# Reading an antibody interface on an S23 ribosomal protein, one mutation at a time

The surface covered by this binder was mostly helical. One target helix offered Asp19, Lys20, Leu23, Asn24 and Ser27, followed by Leu30, Arg31, Arg33 and Asn34. A later helix added Ile97, Glu98, Leu101 and Leu102, with His104 just beyond it. Greasy leucines therefore sat among charged and polar neighbors. The target was an S23 ribosomal protein from the Parcubacteria group, and the binder was an antibody Fv. Structures and binding outcomes alike were computed; nothing here was measured in a laboratory.

Target sequence: MAYFHQDLTQAKWNALPKDKQILNVASELLRARNSLAHGYDDNFHNSMDRALELIDLSLNDRQQWLGGSLKELLRFREYLAGFYQARKPADDFSKLIENFLLFHPQSSLVRL

Starting design, heavy and light variable domains: VH: EVQLVESGGGLVQPGGSLRLSCAASGFTSSFAIMHWVRQAPGKGLEWVASIFTLWGLTSYADSVKGRFTISADTSKNTAYLQMNSLRAEDTAVYYCARQDILELDWAVPYWGQGTLVTVSS VL: DIQMTQSPSSLSASVGDRVTITCRASQSIGDDLAWYQQKPGKAPKLLIYSAYYLQSGVPSRFSGSRSGTDFTLTISSLQPEDFATYYCQQFDLANFLSLTFGQGTKVEIK

Modelled complex:
């Protein structure tokens, strides 16, 4: 925990575009997934705590997270809390991360 | 079997342009990050540009910003590097590399064999 | 911006020697470091990912370790095919979608 959310304010987080917010969360989730894949330990809990903290900052960014996207982020937080408690397999966690990366309103899949 | 094949290298004059292609085959993930990494003769590896193909999100080394453009055509499984305003210091072997964001932990396991770009008069 | 300081820049060694190469990150990067081997005229080959884990097909004489921001690649008993240049690499997904390589370590025959 010592390392980075220490100077992160709501205002600084809101200044990041939505895709940067998503990638920051995804980075912590991928670290958590990797902890599951290589052996469960304190690193999983640390990465999950950091991811939930960033998600909560995004939930408070009401300029960028509105309506449907806000509802989906709340739903995602709920699913993630289930993984935190239940210690589900790494493959199931990977599918959760895939779904999170699809929140982006623009996708290369939409372009030709 | 997975493969990356670069093409488009060659000899070009300073101020000229060149377009490199990287054709990918055998990959099933849509979560690719494609990289261009170059190596000048006798020198180390230097990152040039990256694209997260799902979002079209790009990033560039300071040395190439404004001159080079990375892009991808996902229907052809191909990444491109458009190089404009070429300089002698751009002379290098250019490698295409691929990372699947969900497969390996922050590492780049797939590399092409490289294509040589020579910028000289 | 994260800098990777790799040392030594070169070393001479004999077959059978234990070889140690280090990388230091300018700030904490967790385990997010990879090691590559490159032979002349060839593309880099991934050896170690996440600081510790061998890529498929890499001999067990290669190992990686971490102490804080210091990362070490070790070759326990150098073989003739291990004479090459080695690079550490960090990737930053969250901030800039960029790769950072160390300057390289050339391992030469003594």
């Amino acid at each position: 925990m010592a390392y980075f959310h220490q100077d992160l304010t709501q205002a600084k987080w809101n200044a990041l575009p939505k895709d940067k917010q998503i990638l920051n969360v995804a980075s912590e989730l991928l670290r958590a997934r990797n902890s599951l894949a290589h052996g469960y330990d304190d690193n999983f809990h640390n990465s999950m705590d950091r991811a939930l903290e960033l998600i909560d900052l995004s939930l408070n960014d009401r300029q960028q997270w509105l309506g449907g996207s806000l509802k989906e982020l709340l739903r995602f937080r709920e699913y993630l809390a289930g993984f935190y408690q239940a210690r589900k397999p790494a493959d199931d966690f990977s599918k959760l991360i895939e779904n999170f990366l699809l929140f982006h309103p623009q996708s290369s899949l939409v372009r030709l | 079997e997975v493969q990356l094949v670069e093409s488009g290298g060659g000899l070009v004059q300073p101020g000229g342009s060149l377009r490199l292609s990287c054709a990918a085959s055998g990959f099933t993930s849509s979560f690719a990050i494609m990289h261009w990494v170059r190596q000048a003769p006798g020198k180390g590896l230097e990152w040039v540009a990256s694209i997260f193909t799902l979002w079209g999100l790009t990033s560039y080394a300071d040395s190439v910003k404004g001159r080079f453009t990375i892009s991808a055509d996902t229907s052809k499984n191909t990444a491109y590097l458009q190089m404009n305003s070429l300089r002698a210091e751009d002379t290098a072997v250019y490698y295409c590399a691929r990372q699947d964001i969900l497969e390996l932990d922050w590492a780049v396991p797939y590399w092409g064999q490289g294509t040589l770009v020579t910028v000289s008069s | 911006d994260i800098q990777m300081t790799q040392s030594p820049s070169s070393l001479s060694a004999s077959v059978g020697d234990r070889v140690t190469i280090t990388c230091r990150a300018s700030q904490s990067i967790g385990d997010d470091l990879a090691w590559y081997q490159q032979k002349p005229g060839k593309a880099p080959k991934l050896l170690i990912y996440s600081a510790y884990y061998l890529q498929s097909g890499v001999p067990s004489r290669f190992s990686g370790s971490r102490s804080g921001t210091d990362f070490t690649l070790t070759i326990s008993s150098l073989q003739p095919e291990d004479f090459a240049t080695y690079y550490c690499q960090q990737f930053d997904l969250a901030n800039f979608l960029s790769l950072t390589f160390g300057q390289g370590t050339k391992v030469e025959i003594k």

H: and L: mark the binder's heavy and light chains, and residues without a prefix belong to the target. Numbering runs sequentially along each chain, so it differs from the standard antibody schemes. Each mutant was compared with the parent sequence, the best design at that point.

## 1. L:A94Y

With L:A94Y, the predicted hold of the binder on the target loosened. L:Ala94, in CDR-L3, had packed against target Asn24. The model could not place the tyrosine reliably, so its contacts are unknown. The likely problem was size: a small methyl group fitted beside Asn24, and a bulky ring may not have. The parent sequence was kept.

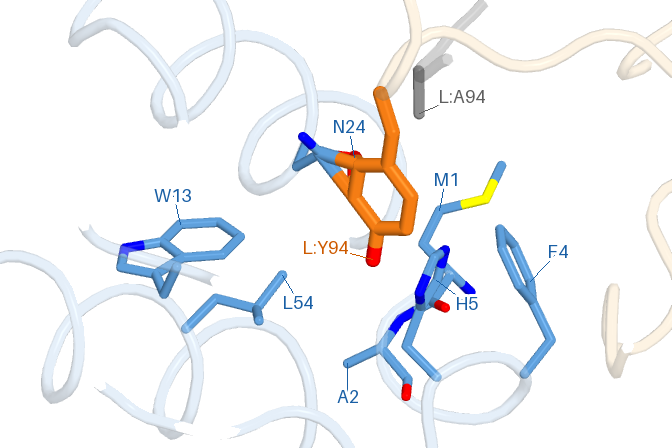
L:A94Y, with the old side chain in gray, the new one in orange and target residues, including Asn24, Phe4 and Trp13, in blue. Dashes in these pictures mark polar contacts in a single prediction; a bond that most other predictions lack is treated as absent in the text.

## 2. H:F31Y + H:W106P

Relative to the parent sequence, H:F31Y + H:W106P was predicted to leave complex formation about unaffected. In CDR-H1, H:Phe31 had packed on target Glu98 and Leu101; tyrosine hydrogen-bonded to Glu98 and packed on it, but lost Leu101. In CDR-H3, H:Trp106 had packed on Ser27 and Leu30, whereas proline made no lasting contact. H:Asp105 also stopped packing on Asn34. The new polar contact may have offset lost packing, but the pair cannot be separated. The parent stayed in place.

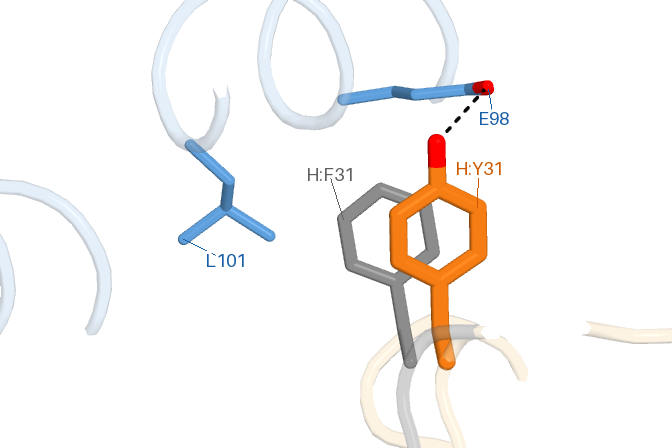
H:F31Y beside target residues Glu98 and Leu101.

## 3. L:L93P

Looked at L:L93P next. Predicted call: a large reduction in binding. L:Leu93, in CDR-L3, had packed on target Leu23, one greasy side chain against another. No trustworthy position emerged for the proline. A plausible reason is that the smaller, rigid proline could not replace leucine's nonpolar contact. The parent was retained.

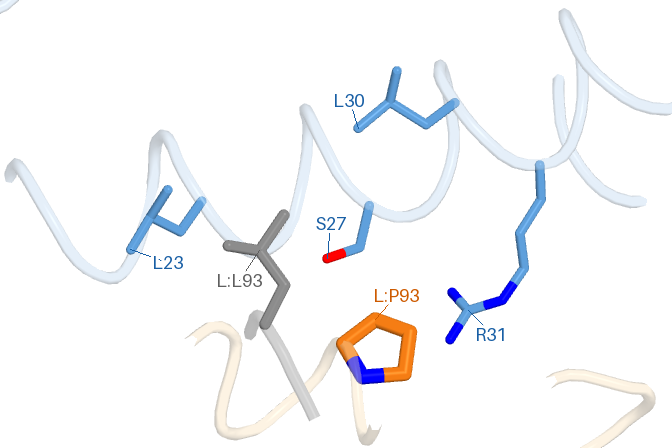
L:L93P laid onto the earlier design's pose, with target residues Leu23, Ser27, Leu30 and Arg31.

## 4. L:F96N

Should L:F96N be adopted, the model expected the target to be held more tightly. L:Phe96, in CDR-L3, had made only slight contact with target Lys20; asparagine formed a hydrogen bond to it. A polar amide probably suited the charged lysine better than a greasy ring did. Elsewhere, H:Leu54 and H:Trp55 now packed on Ser107, and L:Tyr53 hydrogen-bonded to Tyr40, so the gain may not have been purely local. This mutation was carried forward into a new parent sequence.

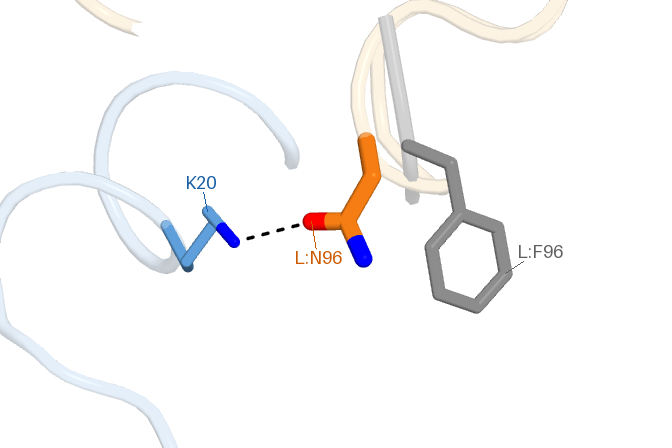
L:F96N beside target residue Lys20.

## 5. H:W106Y

Predicted binding to the target under H:W106Y was about preserved. In the new parent, H:Trp106 packed on target Ser27, Leu30 and Arg31. Tyrosine kept the Leu30 packing, and its side chain hydrogen-bonded to the backbone of Ser27. The hydrogen bond from L:Asn96 to Lys20 disappeared. Tyrosine's mix of aromatic and polar character may explain why it could stand in for tryptophan. The parent was unchanged.

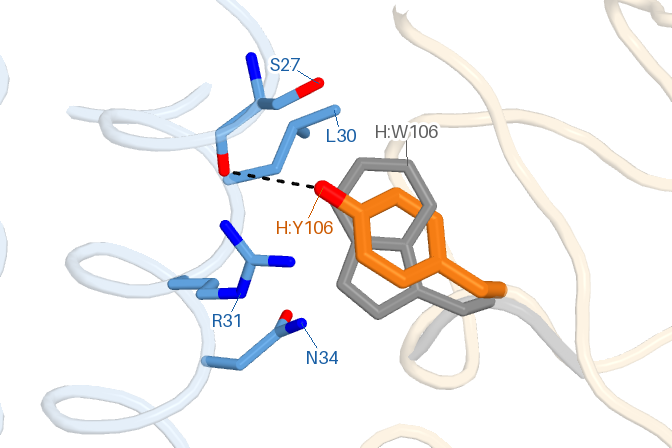
H:W106Y with target residues Ser27, Leu30, Arg31 and Asn34.

## 6. L:L93G

The binder bearing L:L93G was predicted to underperform the parent sequence by a large margin. L:Leu93 had packed on target Leu23 and Ser27. Glycine has no side chain to fill that space, and the model gave it no dependable position. Losing the nonpolar contact with Leu23 is the simplest explanation. The mutation was not carried forward.

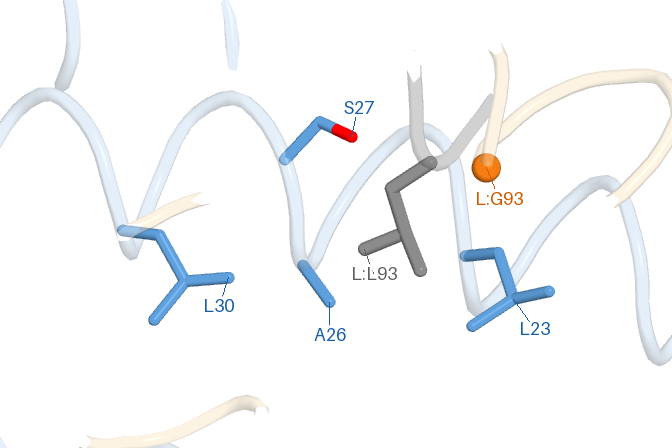
L:L93G with target residues Leu23, Ala26, Ser27 and Leu30.

## 7. L:L93N

With L:L93N, the binder's predicted hold on the target loosened. Asparagine made no stable contact where L:Leu93 had packed on target Leu23 and Ser27. The heavy-chain packing on Ser107 and the hydrogen bond from L:Tyr53 to Tyr40 also vanished. H:Asp105 gained a salt bridge with Arg33, yet the overall prediction was still worse. A polar amide was probably a poor substitute for leucine beside Leu23. The parent remained.

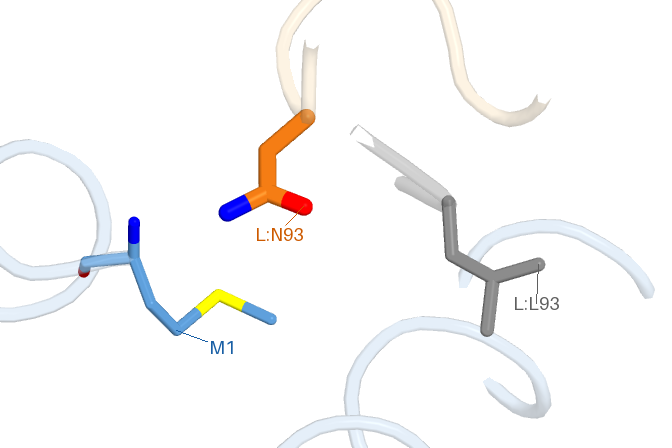
L:L93N, with the old binder laid onto the new pose, and target residue Met1.

## 8. L:A94N

Relative to the parent sequence, L:A94N was predicted to strongly disfavor complex formation with the target. L:Ala94 had packed on target Asn24; asparagine only grazed Asn24 and Lys20. The modelled pose shifted, and H:Leu54 and H:Trp55 lost their packing on Ser107. As with tyrosine here, the larger side chain may have been hard to accommodate. The parent was kept.

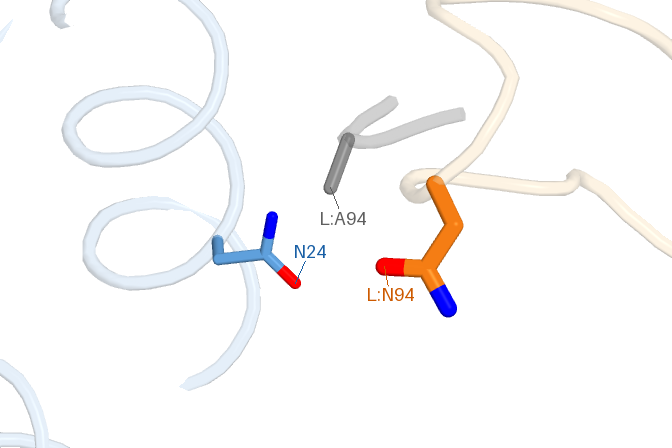
L:A94N, with the old binder laid onto the new pose, and target residue Asn24.

## 9. H:D105A

Looked at H:D105A next. Predicted call: enhanced binding. H:Asp105, in CDR-H3, had hydrogen-bonded to target Asn34 and His38 and packed on Asn34. Alanine gave up those polar contacts and packed on Leu30 instead. The small nonpolar side chain probably suited the leucine better than a charged one. More hydrogen bonds did not mean a better prediction. The mutant became the new parent sequence.

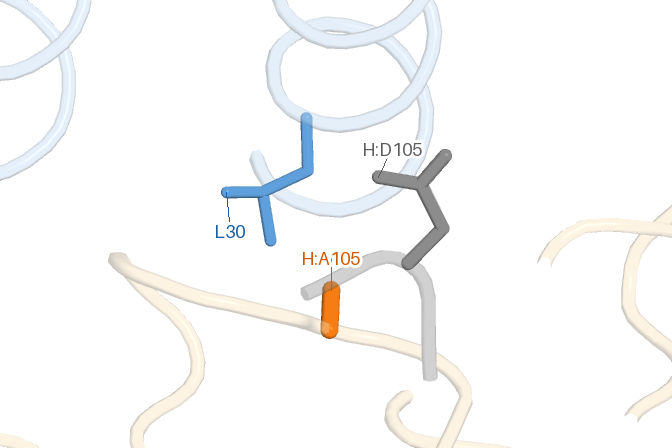
H:D105A, with the old binder laid onto the new pose, and target residue Leu30.

## 10. L:D92N

Should L:D92N be adopted, the target was expected to be held about equally tightly. L:Asp92 sat in CDR-L3 but made no steady contact with the target, and neither did asparagine. The swap removed a negative charge while keeping a similar size. With no direct partner on either side of the comparison, a small effect was plausible. The parent stood.

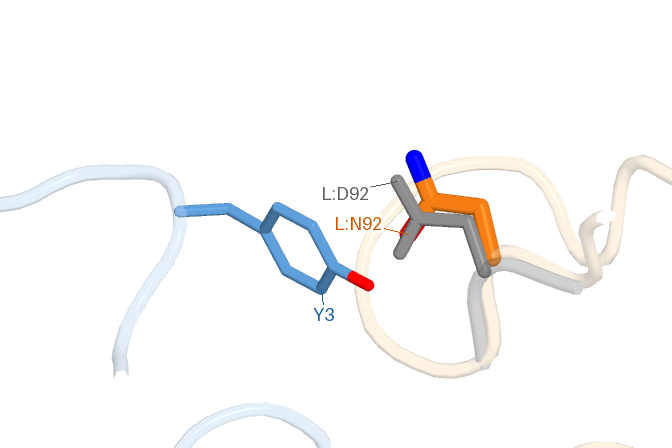
L:D92N near target residue Tyr3.

## 11. H:I101L + H:E103I

Predicted binding to the target under H:I101L + H:E103I was about preserved. Both positions lay in CDR-H3. H:Ile101 had touched target Leu30, Arg33 and Leu101 only lightly, and leucine still brushed Leu30 and Leu101. At position 103, glutamate and isoleucine each made marginal contact with Arg33. Such light contacts may have left little to gain or lose, though the pair was tested only together. The parent was retained.

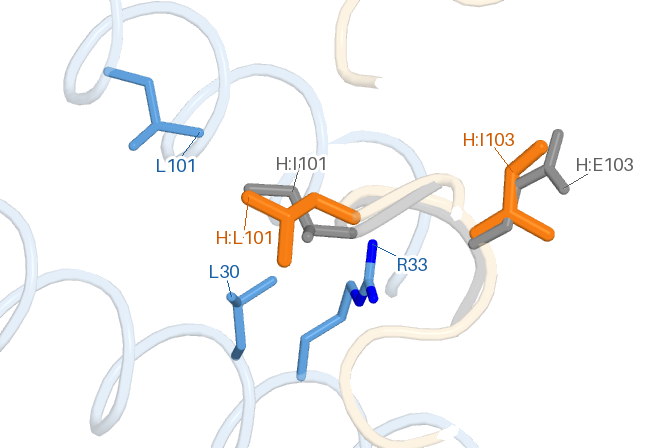
H:I101L + H:E103I with target residues Leu30, Arg33 and Leu101.

## 12. L:I29Y + L:G30Y

The binder bearing L:I29Y + L:G30Y was predicted to outperform the parent sequence. Neither CDR-L1 residue had made steady target contact before. Now L:Tyr29 packed on target Phe4, while L:Tyr30 packed on Phe4, Glu28 and Arg31 and hydrogen-bonded to Glu28. Tyrosine could offer both an aromatic face and a polar group, which probably suited this mixed patch. The credit belongs to the pair, since neither mutation was tested alone. Both were carried forward.

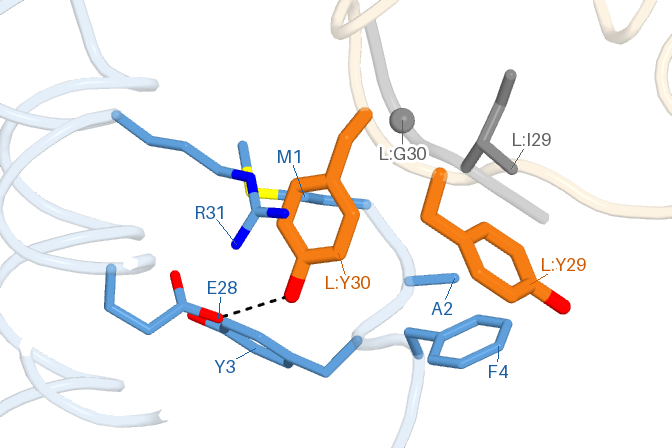
L:I29Y + L:G30Y with target residues including Phe4, Glu28 and Arg31.

## 13. L:Y30W + L:D32E

With L:Y30W + L:D32E, the predicted hold of the binder on the target was about unchanged. L:Trp30 lost the contacts that L:Tyr30 had made with target Phe4, Glu28 and Arg31. L:Asp32 had formed a salt bridge with Arg31, while glutamate merely grazed it. H:Trp106 gained packing on Leu30, but L:Leu93 and L:Ala94 stopped packing on Leu23. These contacts do not explain why so much local change cost so little. The parent stayed.

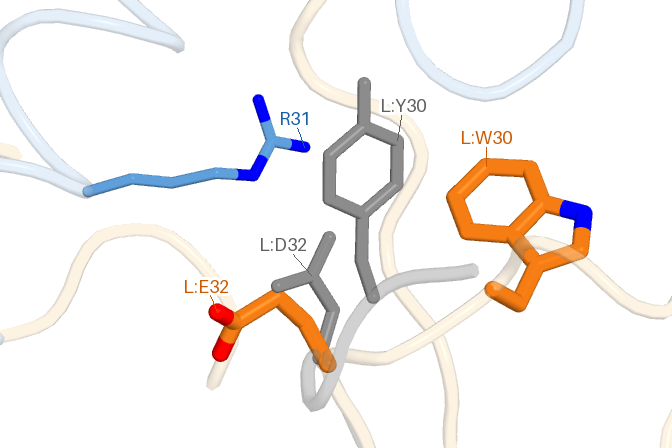
L:Y30W + L:D32E, with the old binder laid onto the new pose, and target residue Arg31.

## 14. H:F31L + H:L54N

Relative to the parent sequence, H:F31L + H:L54N was predicted to leave complex formation about unaffected. H:Leu31 kept the packing on target Glu98 and Leu101 but lost phenylalanine's contact with Leu102. In CDR-H2, H:Leu54 had packed on Leu102, whereas asparagine only skimmed Leu102 and Ser107. L:Tyr30 picked up packing on Tyr3. That gain may have helped balance the losses, but the two mutations cannot be judged separately. The parent was kept.

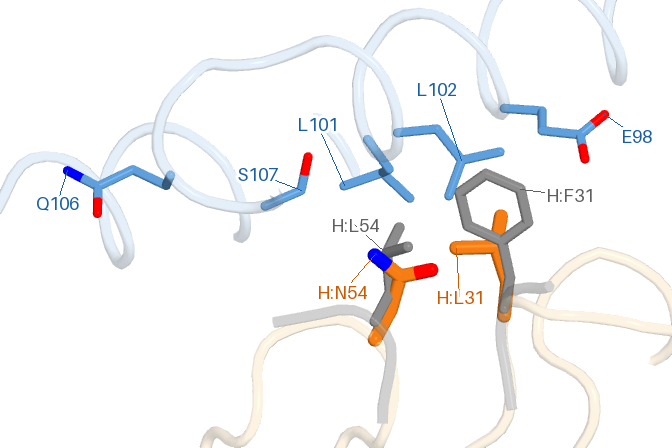
H:F31L + H:L54N with target residues Glu98, Leu101, Leu102, Gln106 and Ser107.

## 15. H:L54W + H:W55Y

Looked at H:L54W + H:W55Y next. Predicted call: enhanced binding. H:Leu54 had packed on target Leu102. H:Trp54 kept that contact, added packing on Pro105 and Gln106, hydrogen-bonded through its side chain to the backbone of His104, and made a backbone-to-backbone hydrogen bond with Ser107. H:Tyr55 gave up tryptophan's contact with Ile22 but kept Asp19, Leu23, His104 and the side-chain hydrogen bond to the backbone of Leu101.

Nearby, H:Phe52 gained Leu23, H:Leu57 gained Lys20 and H:Leu102 gained Leu101. H:Phe31 lost Glu98, while L:Leu93 and L:Ala94 lost Leu23. The large aromatic at position 54 probably helped by covering more of the target's tail, but the pair arrived together. The double mutant became the new parent sequence.

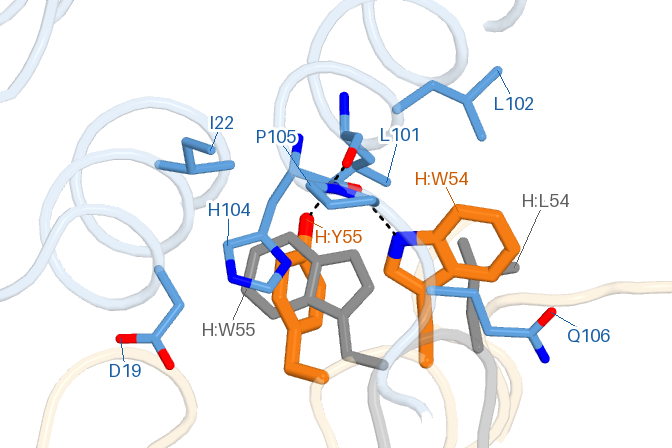
H:L54W + H:W55Y with target residues including Leu102, His104, Pro105 and Gln106.

## 16. L:S50D + L:Y53V

Should L:S50D + L:Y53V be adopted, the model expected the target to be held about equally tightly. Both positions belonged to CDR-L2. Serine and aspartate each hydrogen-bonded to target Asn34, and tyrosine and valine each packed on His38. The retained contacts offer a reasonable explanation for the flat result, though the mutations were tested only as a pair. The parent was unchanged.

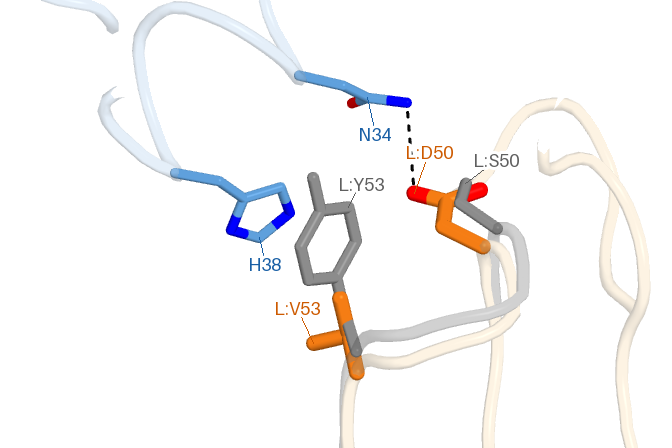
L:S50D + L:Y53V with target residues Asn34 and His38.

## 17. H:Y55W

Predicted binding to the target under H:Y55W was impaired. This mutation restored tryptophan at position 55 while leaving H:Trp54 in place. It regained packing on target Ile22 and kept Asp19, Leu23 and His104, but lost the side-chain hydrogen bond to the backbone of Leu101. H:Trp54 lost its hydrogen bond to the backbone of His104, and H:Phe31 exchanged its Leu102 contact for Glu98. The lost polar contacts probably outweighed the extra packing. The parent was retained.

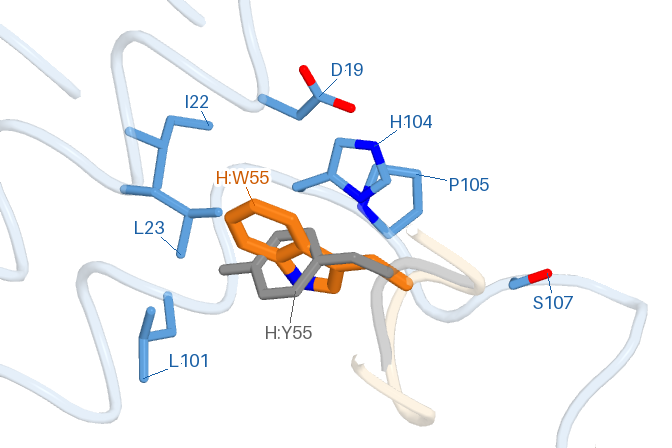
H:Y55W with target residues including Ile22, Leu23, Leu101 and His104.

## The final design

The best design overall was the parent sequence formed by H:L54W + H:W55Y. It also carried L:F96N, H:D105A and L:I29Y + L:G30Y, and its predicted binding was far better than that of the starting design.

Final design, heavy and light variable domains: VH: EVQLVESGGGLVQPGGSLRLSCAASGFTSSFAIMHWVRQAPGKGLEWVASIFTWYGLTSYADSVKGRFTISADTSKNTAYLQMNSLRAEDTAVYYCARQDILELAWAVPYWGQGTLVTVSS VL: DIQMTQSPSSLSASVGDRVTITCRASQSYYDDLAWYQQKPGKAPKLLIYSAYYLQSGVPSRFSGSRSGTDFTLTISSLQPEDFATYYCQQFDLANNLSLTFGQGTKVEIK

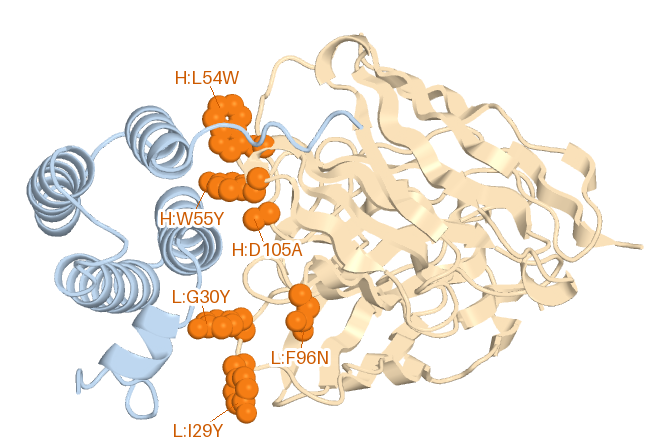
The whole final complex, with the target in pale blue, the binder in pale orange and the side chains that differ from the start as orange spheres.

## What this target wants from a binder

The predictions favor a heavy chain that covers the target's leucines and reaches its tail. At H:55, tyrosine was preferred to tryptophan once H:Trp54 was present. H:Trp54 itself made broad contacts from His104 to Ser107, but its separate contribution was never isolated. At H:105, small, nonpolar alanine beside Leu30 was favored over aspartate.

On the light chain, the predictions favor leucine at L:93: proline and glycine brought large losses, and asparagine a plain one. Those tests preceded the CDR-H2 change, after which the Leu23 contact was no longer seen. At L:94, small alanine was favored over both tyrosine and asparagine. At L:96, asparagine was favored over phenylalanine, although its hydrogen bond to Lys20 did not persist in the final model. Tyrosines at L:29 and L:30 helped as a pair, with L:Tyr30 meeting Glu28 and Arg31.

Other positions looked forgiving. H:106 accepted tyrosine, and the changes at L:92, L:50 with L:53, and H:101 with H:103 were nearly neutral. What to avoid, on these predictions, is trimming or polarizing L:Leu93, enlarging L:Ala94, or counting contacts as though each one must improve binding.